How does a binder grip a helical surface that is part oily and part strongly acidic? The target, a nucleotide pyrophosphohydrolase from a Candidatus Bathyarchaeota archaeon, presents hydrophobic side chains that invite burial beside carboxylates that are costly to strip of water. The binder is a nanobody, and both chains are numbered sequentially.

Target sequence: MDLRIFQNMMKERYGEEDKRRGAYFLFVVLSAEVGELADALKKEKSKNIEEELADIVFCCTALANYFEIDLEKALLSKYVEQTKEQISRKWGEPVEEWKGQNQ

Starting nanobody: EVQLQASGGGLVQAGGSLRLSCAASGRTRKIFYMAWFRQAPGKEREFVTAIDGIDGSTSYTDSVKGRFTISRDNAKNTVYLEMNSLKPEDTAVYYCATSQGPYLDNVPSAEGYNYWGQGTQVTVSS

Modelled complex:
């Protein structure tokens, strides 16, 4: 299953409720799952790590759906179509730099 | 691995008030809903009230609206049930429950709640 298909399935299941509840709701859910992952890492329980990573990816797709972002396309553009050196250089750039919110 | 401790029950005369507490411990980060249910002798367990842990919105069964108020103290992982104008038909064991899921299709349905407290007895005399 590719990420785009998964993201579309999650949009069908949760998208309307997510729009109604808002991006802050989705952020709080994501934050809780990150905390659960931290606990799983501290306890070194690999099955819990697997489950929490899946929950985190789910939350990311929900946020992407909320903002109408094609997450697979974003990942390809940022991490596959650029070299490690290009990405590292961009991480050092000022926060005000952005990639084209031109109208 | 959430433990719930309900307390605050007791005997009270009709028209009186009680305040119940439900303290959560353990893995409390994913408590997205907290609810009160009650069970009277010879009856099925029934929904009383719930609170959404994120936005604080509340729901109540019709028979308690205007008399009962649910609230939450996030810092203490505790919910409260303020019960006013108590009636003999409010007599029951009151259970607190939580849902670990952020999506709860049917808030009044007990099936959506993963962890349950031991309950606390409320007795309202005439």
């Amino acid at each position: 299953m590719d990420l785009r298909i998964f993201q579309n399935m999650m949009k069908e299941r949760y998208g309307e409720e997510d729009k109604r509840r808002g991006a802050y709701f989705l952020f709080v859910v994501l934050s809780a799952e990150v905390g659960e992952l931290a606990d799983a890492l501290k306890k070194e329980k690999s099955k819990n790590i697997e489950e929490e990573l899946a929950d985190i990816v789910f939350c990311c797709t929900a946020l992407a759906n909320y903002f109408e972002i094609d997450l697979e396309k974003a990942l390809l553009s940022k991490y596959v179509e650029q070299t490690k050196e290009q990405i590292s250089r961009k991480w050092g750039e000022p926060v005000e730099e952005w990639k084209g919110q031109n109208q | 691995e959430v433990q719930l401790q309900a307390s605050g029950g007791g005997l009270v005369q009709a028209g009186g008030s009680l305040r119940l507490s439900c303290a959560a411990s353990g893995r409390t980060r994913k408590i997205f809903y907290m609810a009160w249910f009650r069970q009277a002798p010879g009856k099925e367990r029934e929904f009383v009230t719930a609170i959404d842990g994120i936005d604080g919105s509340t729901s109540y069964t019709d028979s308690v609206k205007g008399r009962f108020t649910i609230s939450r103290d996030n810092a203490k992982n505790t919910v409260y049930l303020e019960m006013n104008s108590l009636k003999p038909e409010d007599t029951a064991v009151y259970y607190c429950a939580t849902s670990q899921g952020p999506y709860l299709d049917n808030v009044p349905s007990a099936e959506g709640y993963n962890y349950w407290g031991q309950g606390t007895q409320v007795t309202v005399s005439s």

At the outset, the binder's CDR1 faces target acids including E33, E36 and D55, while CDR2 and CDR3 lie near the target's R21, F25, V29 and F58. Every structure here, and every effect of a mutation, comes from computation rather than measurement. Each candidate is built from the current lead, the best design so far.

## Candidate 1: F32L, D52T, P102L

The binder's F32 (CDR1) rests on target V29, D52 (CDR2) pairs with target R21, and P102 (CDR3) lies against target F25 and V29. Placed in the starting design, these mutations shift predicted binding very unfavorably. No reliable pose emerges, so the loss of a charge pair cannot be separated from the altered packing.

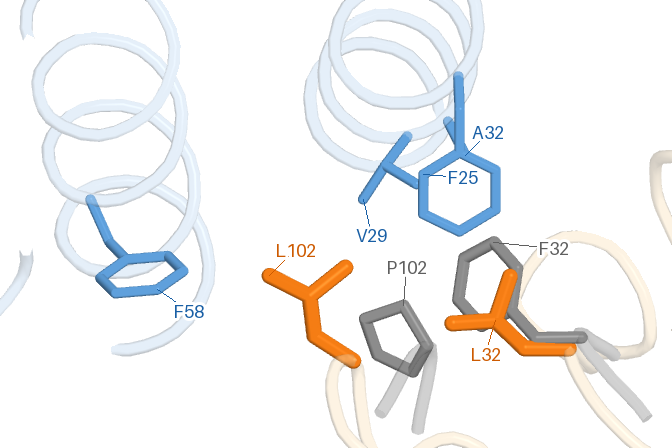
P102L and F32L near target F25, V29 and F58, with old side chains gray, new ones orange and target residues blue. These views use one predicted model apiece and draw its polar contacts as dashes; the text follows the consensus of the predictions, so the two can differ.

## Candidate 2: Y33S, D52G, D55I

All three binder residues meet target R21: Y33 by a hydrogen bond, D52 by a salt bridge and D55 only glancingly. Now predicted binding gets much worse. The placement is uncertain, but stripping the arginine of its polar partners is a plausible cause.

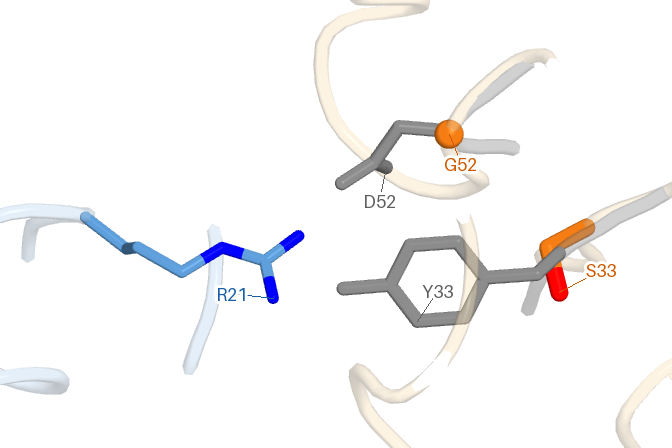
Y33S and D52G, overlaid on the earlier pose, with target R21.

## Candidate 3: I54V, D55G, P102Y, Y103R

In CDR2, I54 touches target F25 and V28, and D55 grazes target R21. P102 covers target F25 and V29, while Y103 nestles among target Y14, E17, F25 and F58 and hydrogen-bonds to D18. This variant is predicted to underperform the current lead. Its pose is unresolved, though arginine seems a poor substitute for a ring among aromatics.

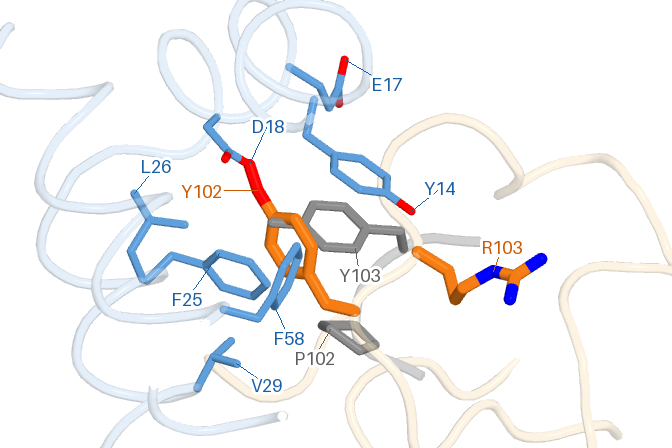
P102Y and Y103R with target Y14, D18, F25, V29 and F58.

## Candidate 4: K30I, D55G, P102N, Y103L

The binder's K30 forms salt bridges with target E33 and D55. Its own D55 skims target R21, and P102 and Y103 cover the hydrophobic patch. In the current lead, these mutations move modelled binding sharply down. No dependable pose results, perhaps because isoleucine cannot pair with acids and leucine lacks tyrosine's hydroxyl.

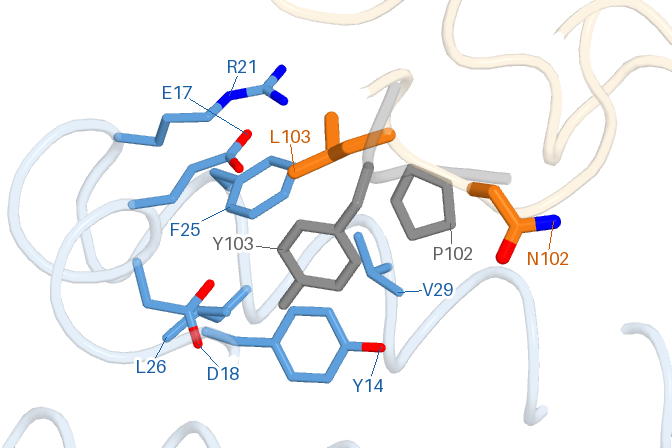
Y103L and P102N, overlaid on the earlier pose, near target Y14, D18, F25 and V29.

## Candidate 5: F32R, D105A, G112E

F32 sits on target V29, while CDR3's D105 and G112 have no lasting contact. Here predicted binding gets better, and this candidate becomes the current lead.

R32 forms a salt bridge with target E33, A105 packs against target R13 and Y14, and E112 has no steady partner. The pose shifts: the binder's R29 reaches target N48 and E51, and its R27 leaves target E36. A cation beside the acids and a methyl beside an aromatic ring both make chemical sense, but neither is tested alone.

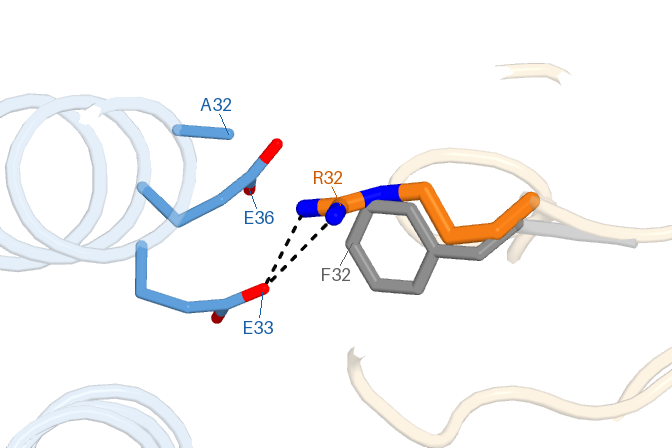
F32R, with the old binder overlaid on the new pose, near target A32, E33 and E36.

## Candidate 6: R29F, P102L, E112Y

R29 now pairs with target E36, E51 and E52 and hydrogen-bonds to N48. P102 rests on target E33, D55 and F58, and E112 is free. The variant's computed binding falls far short of the current lead. There is no trustworthy pose, but a phenyl ring among carboxylates and a leucine in place of rigid proline are both suspects.

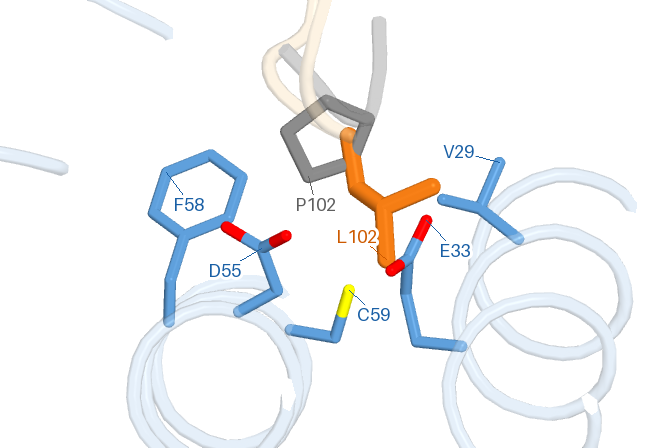
P102L, overlaid on the earlier pose, with target V29, E33, D55, F58 and C59.

## Candidate 7: R29T, D52E, Q100N

R29 engages those same three glutamates, the binder's D52 pairs with target R21, and Q100 in CDR3 has no stable contact. Placed in the current lead, these mutations shift predicted binding favorably, and all are carried forward.

T29 hydrogen-bonds to target E36, while the binder's R27 gains salt bridges to target E36 and E52. The binder's E52 only brushes target F25, and N100 grazes target D55. A small polar residue at 29 may let R27 take over the charge pairing. The gain comes despite lost salt bridges to target R21.

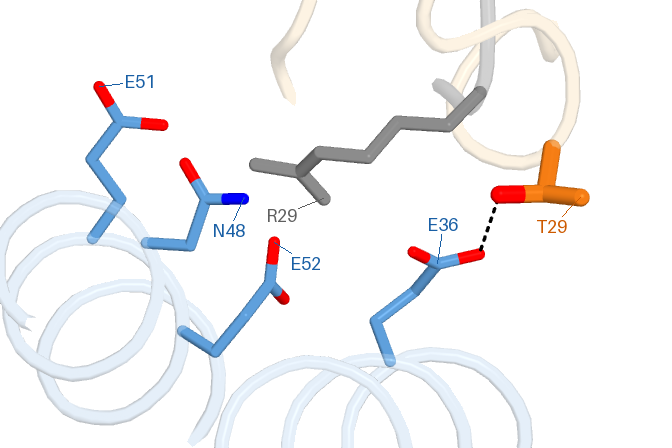
R29T with target E36, N48, E51 and E52.

## Candidate 8: K30Q, N100T, Y103R

K30 bridges target E33, E52 and D55, and N100 lightly touches target D55. Y103 spans the target's aromatic patch and hydrogen-bonds to D18. With this set, predicted binding gets much worse.

Q30 manages only a hydrogen bond to target E52, and T100 has no partner. R103 pairs with target D18 but loses contact with F25 and L26. One new salt bridge apparently cannot repay the lost lysine charge and ring packing.

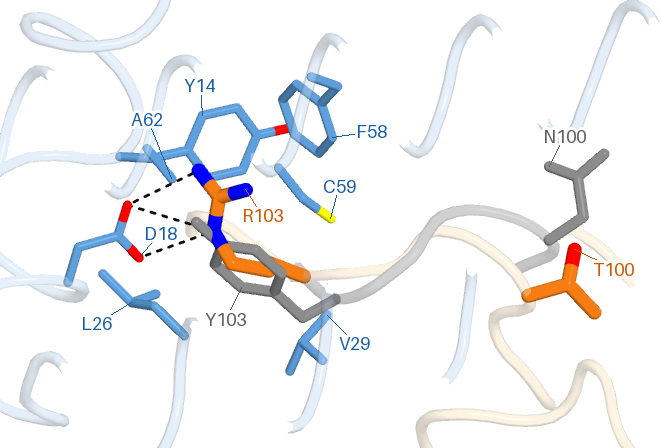
Y103R and N100T near target Y14, D18, V29 and F58.

## Candidate 9: R32Y, I54V, S99A

R32 pairs with target E33, I54 lies on target V28 and V29, and S99 in CDR3 has no steady contact. This variant is predicted to underperform the current lead by a wide margin.

Y32 packs on target V29, V54 meets target F25 and V28, and A99 stays free. The pose moves, taking the binder's R27 away from target E51 and E52 and close to the like-charged K43. Losing the cation at 32 may loosen CDR1's hold on the acids.

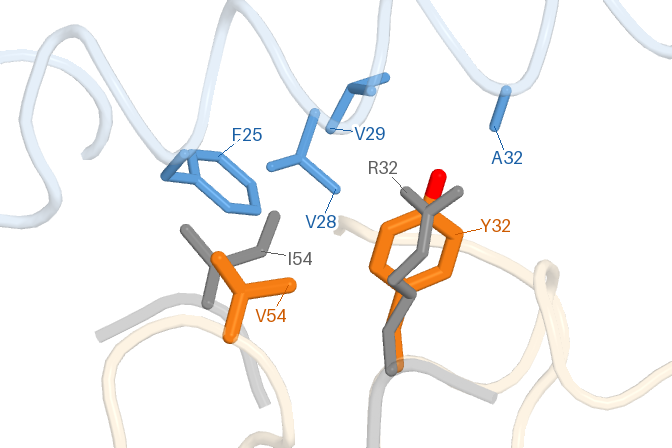
R32Y and I54V, with the old binder overlaid on the new pose, near target F25, V28 and V29.

## Candidate 10: R32Y, A110E, E111S, E112D

R32 pairs with target E33, and in the current lead E112 pairs with target R13. A110 and E111 have no lasting contacts. Together, the mutations shift computed binding very unfavorably.

Y32 touches target V29 and hydrogen-bonds to E33, while positions 110 to 112 hold nothing. The pose again moves. Both salt bridges are gone, probably because tyrosine is neutral and aspartate too short.

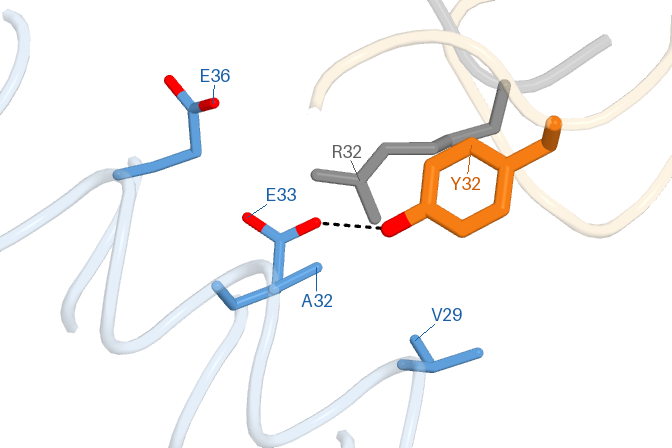
R32Y with target V29, A32, E33 and E36.

## Candidate 11: T29A, Y33G, E52P, P102L

T29 hydrogen-bonds to target E36, while the binder's Y33 and E52 graze target R21 and F25, respectively. P102 fits against target E33, D55, F58 and C59. Now predicted binding gets far worse.

A29 barely reaches target E36, G33 has no contact, and P52 skims target R21. L102 trades target C59 for V29, and the binder's R27 loses its bridges to target E36 and E52. Weaker polar bonding and altered loop shapes could both contribute.

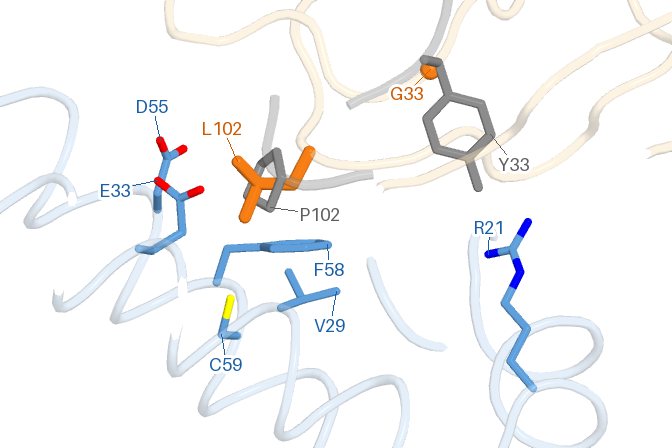
P102L and Y33G near target R21, E33, D55, F58 and C59.

## Candidate 12: D55G, G101A, S109A, A110E

The binder's D55 just brushes target F25, and the three CDR3 residues make no steady contact. This variant's predicted binding outperforms the current lead, which it replaces.

None of the new residues holds the target, so contacts do not explain the gain. Alanine at 101 might stiffen CDR3, but that is conjecture. D55G and A110E both appear in earlier losing candidates, so a failed combination need not condemn each member.

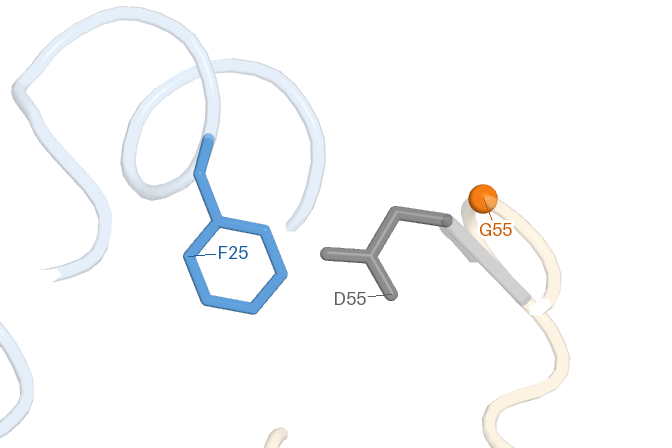
D55G with target F25.

## Candidate 13: R32K, I54L, N100V, L104V

R32 pairs with target E33, and I54 rests on target V28 and V29. N100 grazes target D55, as L104 does target Y14 and E17. In the current lead, these mutations shift modelled binding steeply downward.

K32 bridges target E33 and E36, L54 moves to target A32, V100 is free, and V104's backbone hydrogen-bonds to target R21. However, the binder's R27, T29 and K30 all lose contacts with target E36. Keeping a charge may not suffice if the surrounding network is disturbed.

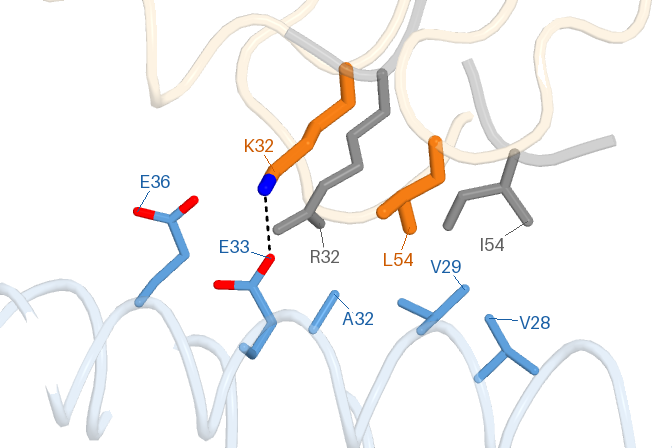
I54L and R32K near target V28, V29, A32, E33 and E36.

## Candidate 14: G53I, V107I, E111S

Neither G53 in CDR2 nor V107 and E111 in CDR3 make steady contact with the target. With these mutations, predicted binding gets much worse. No credible pose forms, and the contacts offer no explanation.

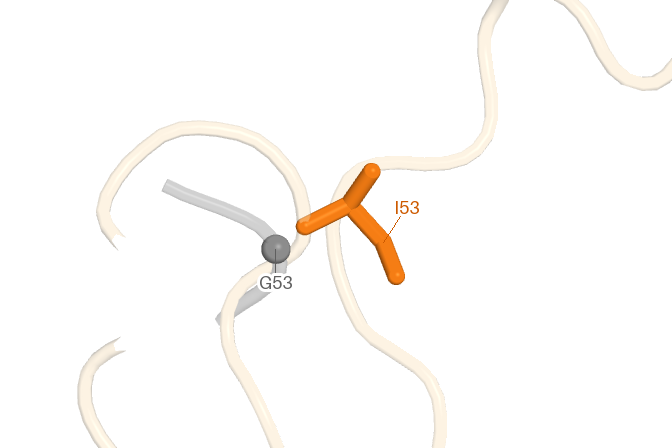
G53I, with no target residue near enough to draw.

## Candidate 15: R32G, Y33W, N100G, Y103R

R32 pairs with target E33, and Y103 fills the hydrophobic patch while bonding to target D18. Y33 skims target R21 and F25, and N100 skims target D55. The variant's computed binding lags far behind the current lead. Its pose is uncertain, but removing both a charge pair and the aromatic anchor is a likely cause.

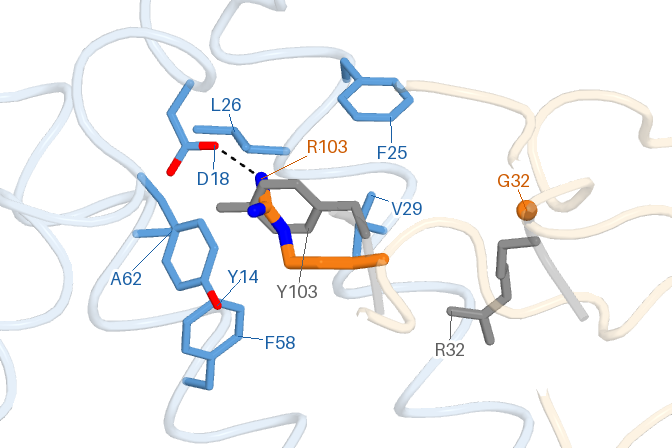
Y103R and R32G near target Y14, D18, F25 and F58.

## Candidate 16: R32K, P102V, Y103Q

R32 bridges target E33, P102 reaches target E33, D55, F58 and C59, and Y103 lies in the patch beside it. Placed in the current lead, the mutations shift predicted binding very unfavorably.

K32 keeps the salt bridge, and V102 loses only target C59. Q103 still hydrogen-bonds to target D18 but gives up F25, L26 and V29. This suggests that tyrosine's ring matters beyond its hydrogen bond.

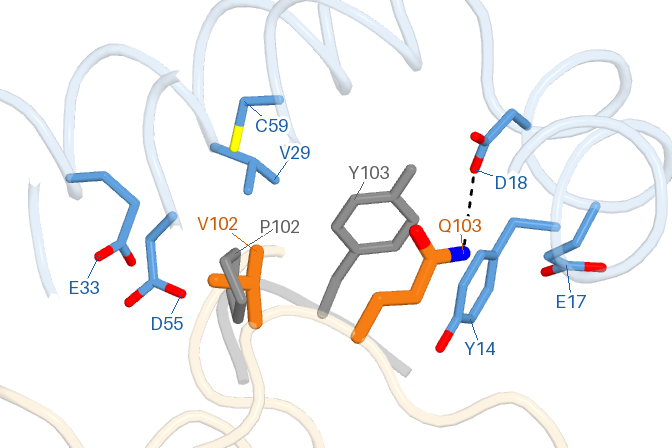
Y103Q and P102V near target Y14, D18, E33, D55 and C59.

## Candidate 17: P102G, L104V, A105P

P102 sits by target F58 and C59, L104 grazes target Y14 and E17, and A105 packs on target R13 and Y14. Here predicted binding gets far worse, with no reliable pose. Glycine frees a backbone and proline restricts it, so these swaps may reshape CDR3.

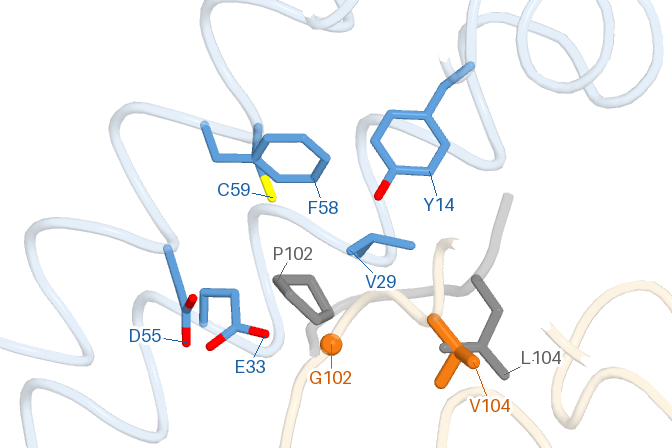
P102G and L104V near target Y14, E33, D55, F58 and C59.

## Candidate 18: I31V, G53I, I54V

I31 in CDR1 and G53 have no steady contacts, while I54 lies on target V28 and V29. This variant is predicted to outperform the current lead and takes its place.

None of the new side chains holds the target, but the binder's N100 gains a hydrogen bond to target E51. The benefit may be indirect, through a small adjustment of the loops. Packing at position 54 appears dispensable here.

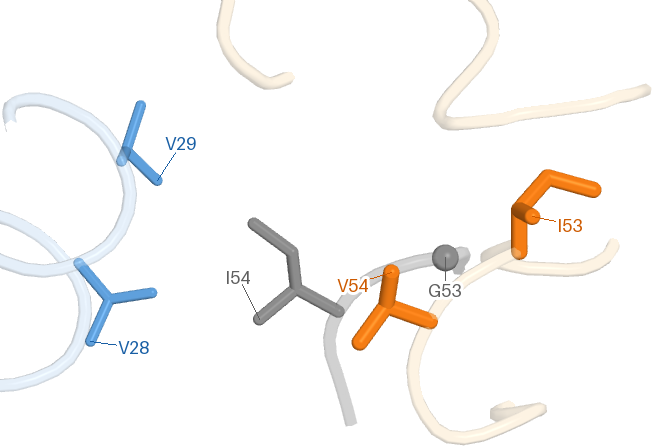
I54V and G53I with target V28 and V29.

## Candidate 19: R27Y, T29H, P102Y

R27 bridges target E36, E51 and E52, T29 hydrogen-bonds to target E36, and P102 retains its seat by target F58 and C59. In the current lead, these mutations shift computed binding strongly for the worse.

The pose moves. Y27 hydrogen-bonds to target E51, H29 to target E52, and Y102 to target D18 while packing on Y14 and F58. These bonds probably cannot replace arginine's charge, and the larger ring at 102 may displace the loop.

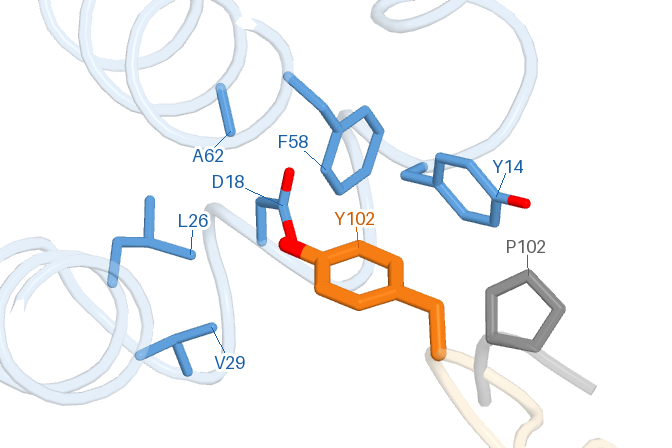
P102Y, with the old binder overlaid on the new pose, near target Y14, D18, V29 and F58.

## What this target wants

The overall best is candidate 18, which accumulates the mutations of candidates 5, 7, 12 and 18. Its interface is modelled with confidence, and its predicted binding is far better than the starting design's.

Final nanobody: EVQLQASGGGLVQAGGSLRLSCAASGRTTKVRYMAWFRQAPGKEREFVTAIEIVGGSTSYTDSVKGRFTISRDNAKNTVYLEMNSLKPEDTAVYYCATSNAPYLANVPAEEEYNYWGQGTQVTVSS

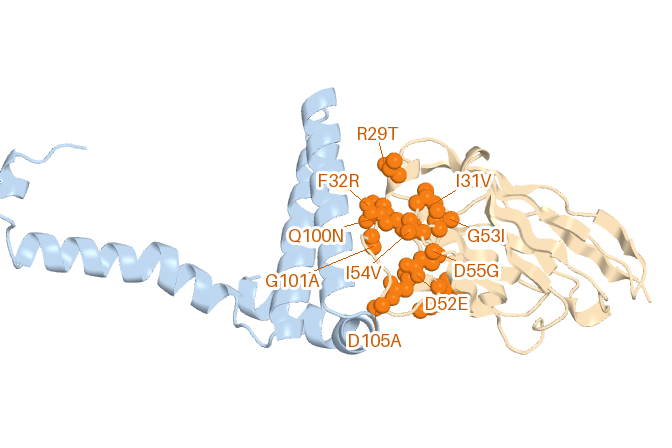
The final complex, with the target pale blue, the binder pale orange and side chains that differ from the start as orange spheres.

The predictions favor a positively charged CDR1: R27, K30 and R32 together cover target E33, E36, E51, E52 and D55. Small polar residues complete the network, with T29 bonding to target E36 and N100 to target E51.

In CDR3, they favor compact, rigid P102 against target F58 and C59, followed by Y103, whose ring fills the hydrophobic patch while it hydrogen-bonds to target D18. Small A105 fits against target R13 and Y14. At the edges, the binder's E52 and E112 pair with target R21 and R13 in the final model.

The predictions disfavor neutralizing R27, K30 or R32, placing rings at position 29, and replacing P102 or Y103, which loses in every combination tried. Because mutations always come in groups, these preferences remain inferences about individual positions.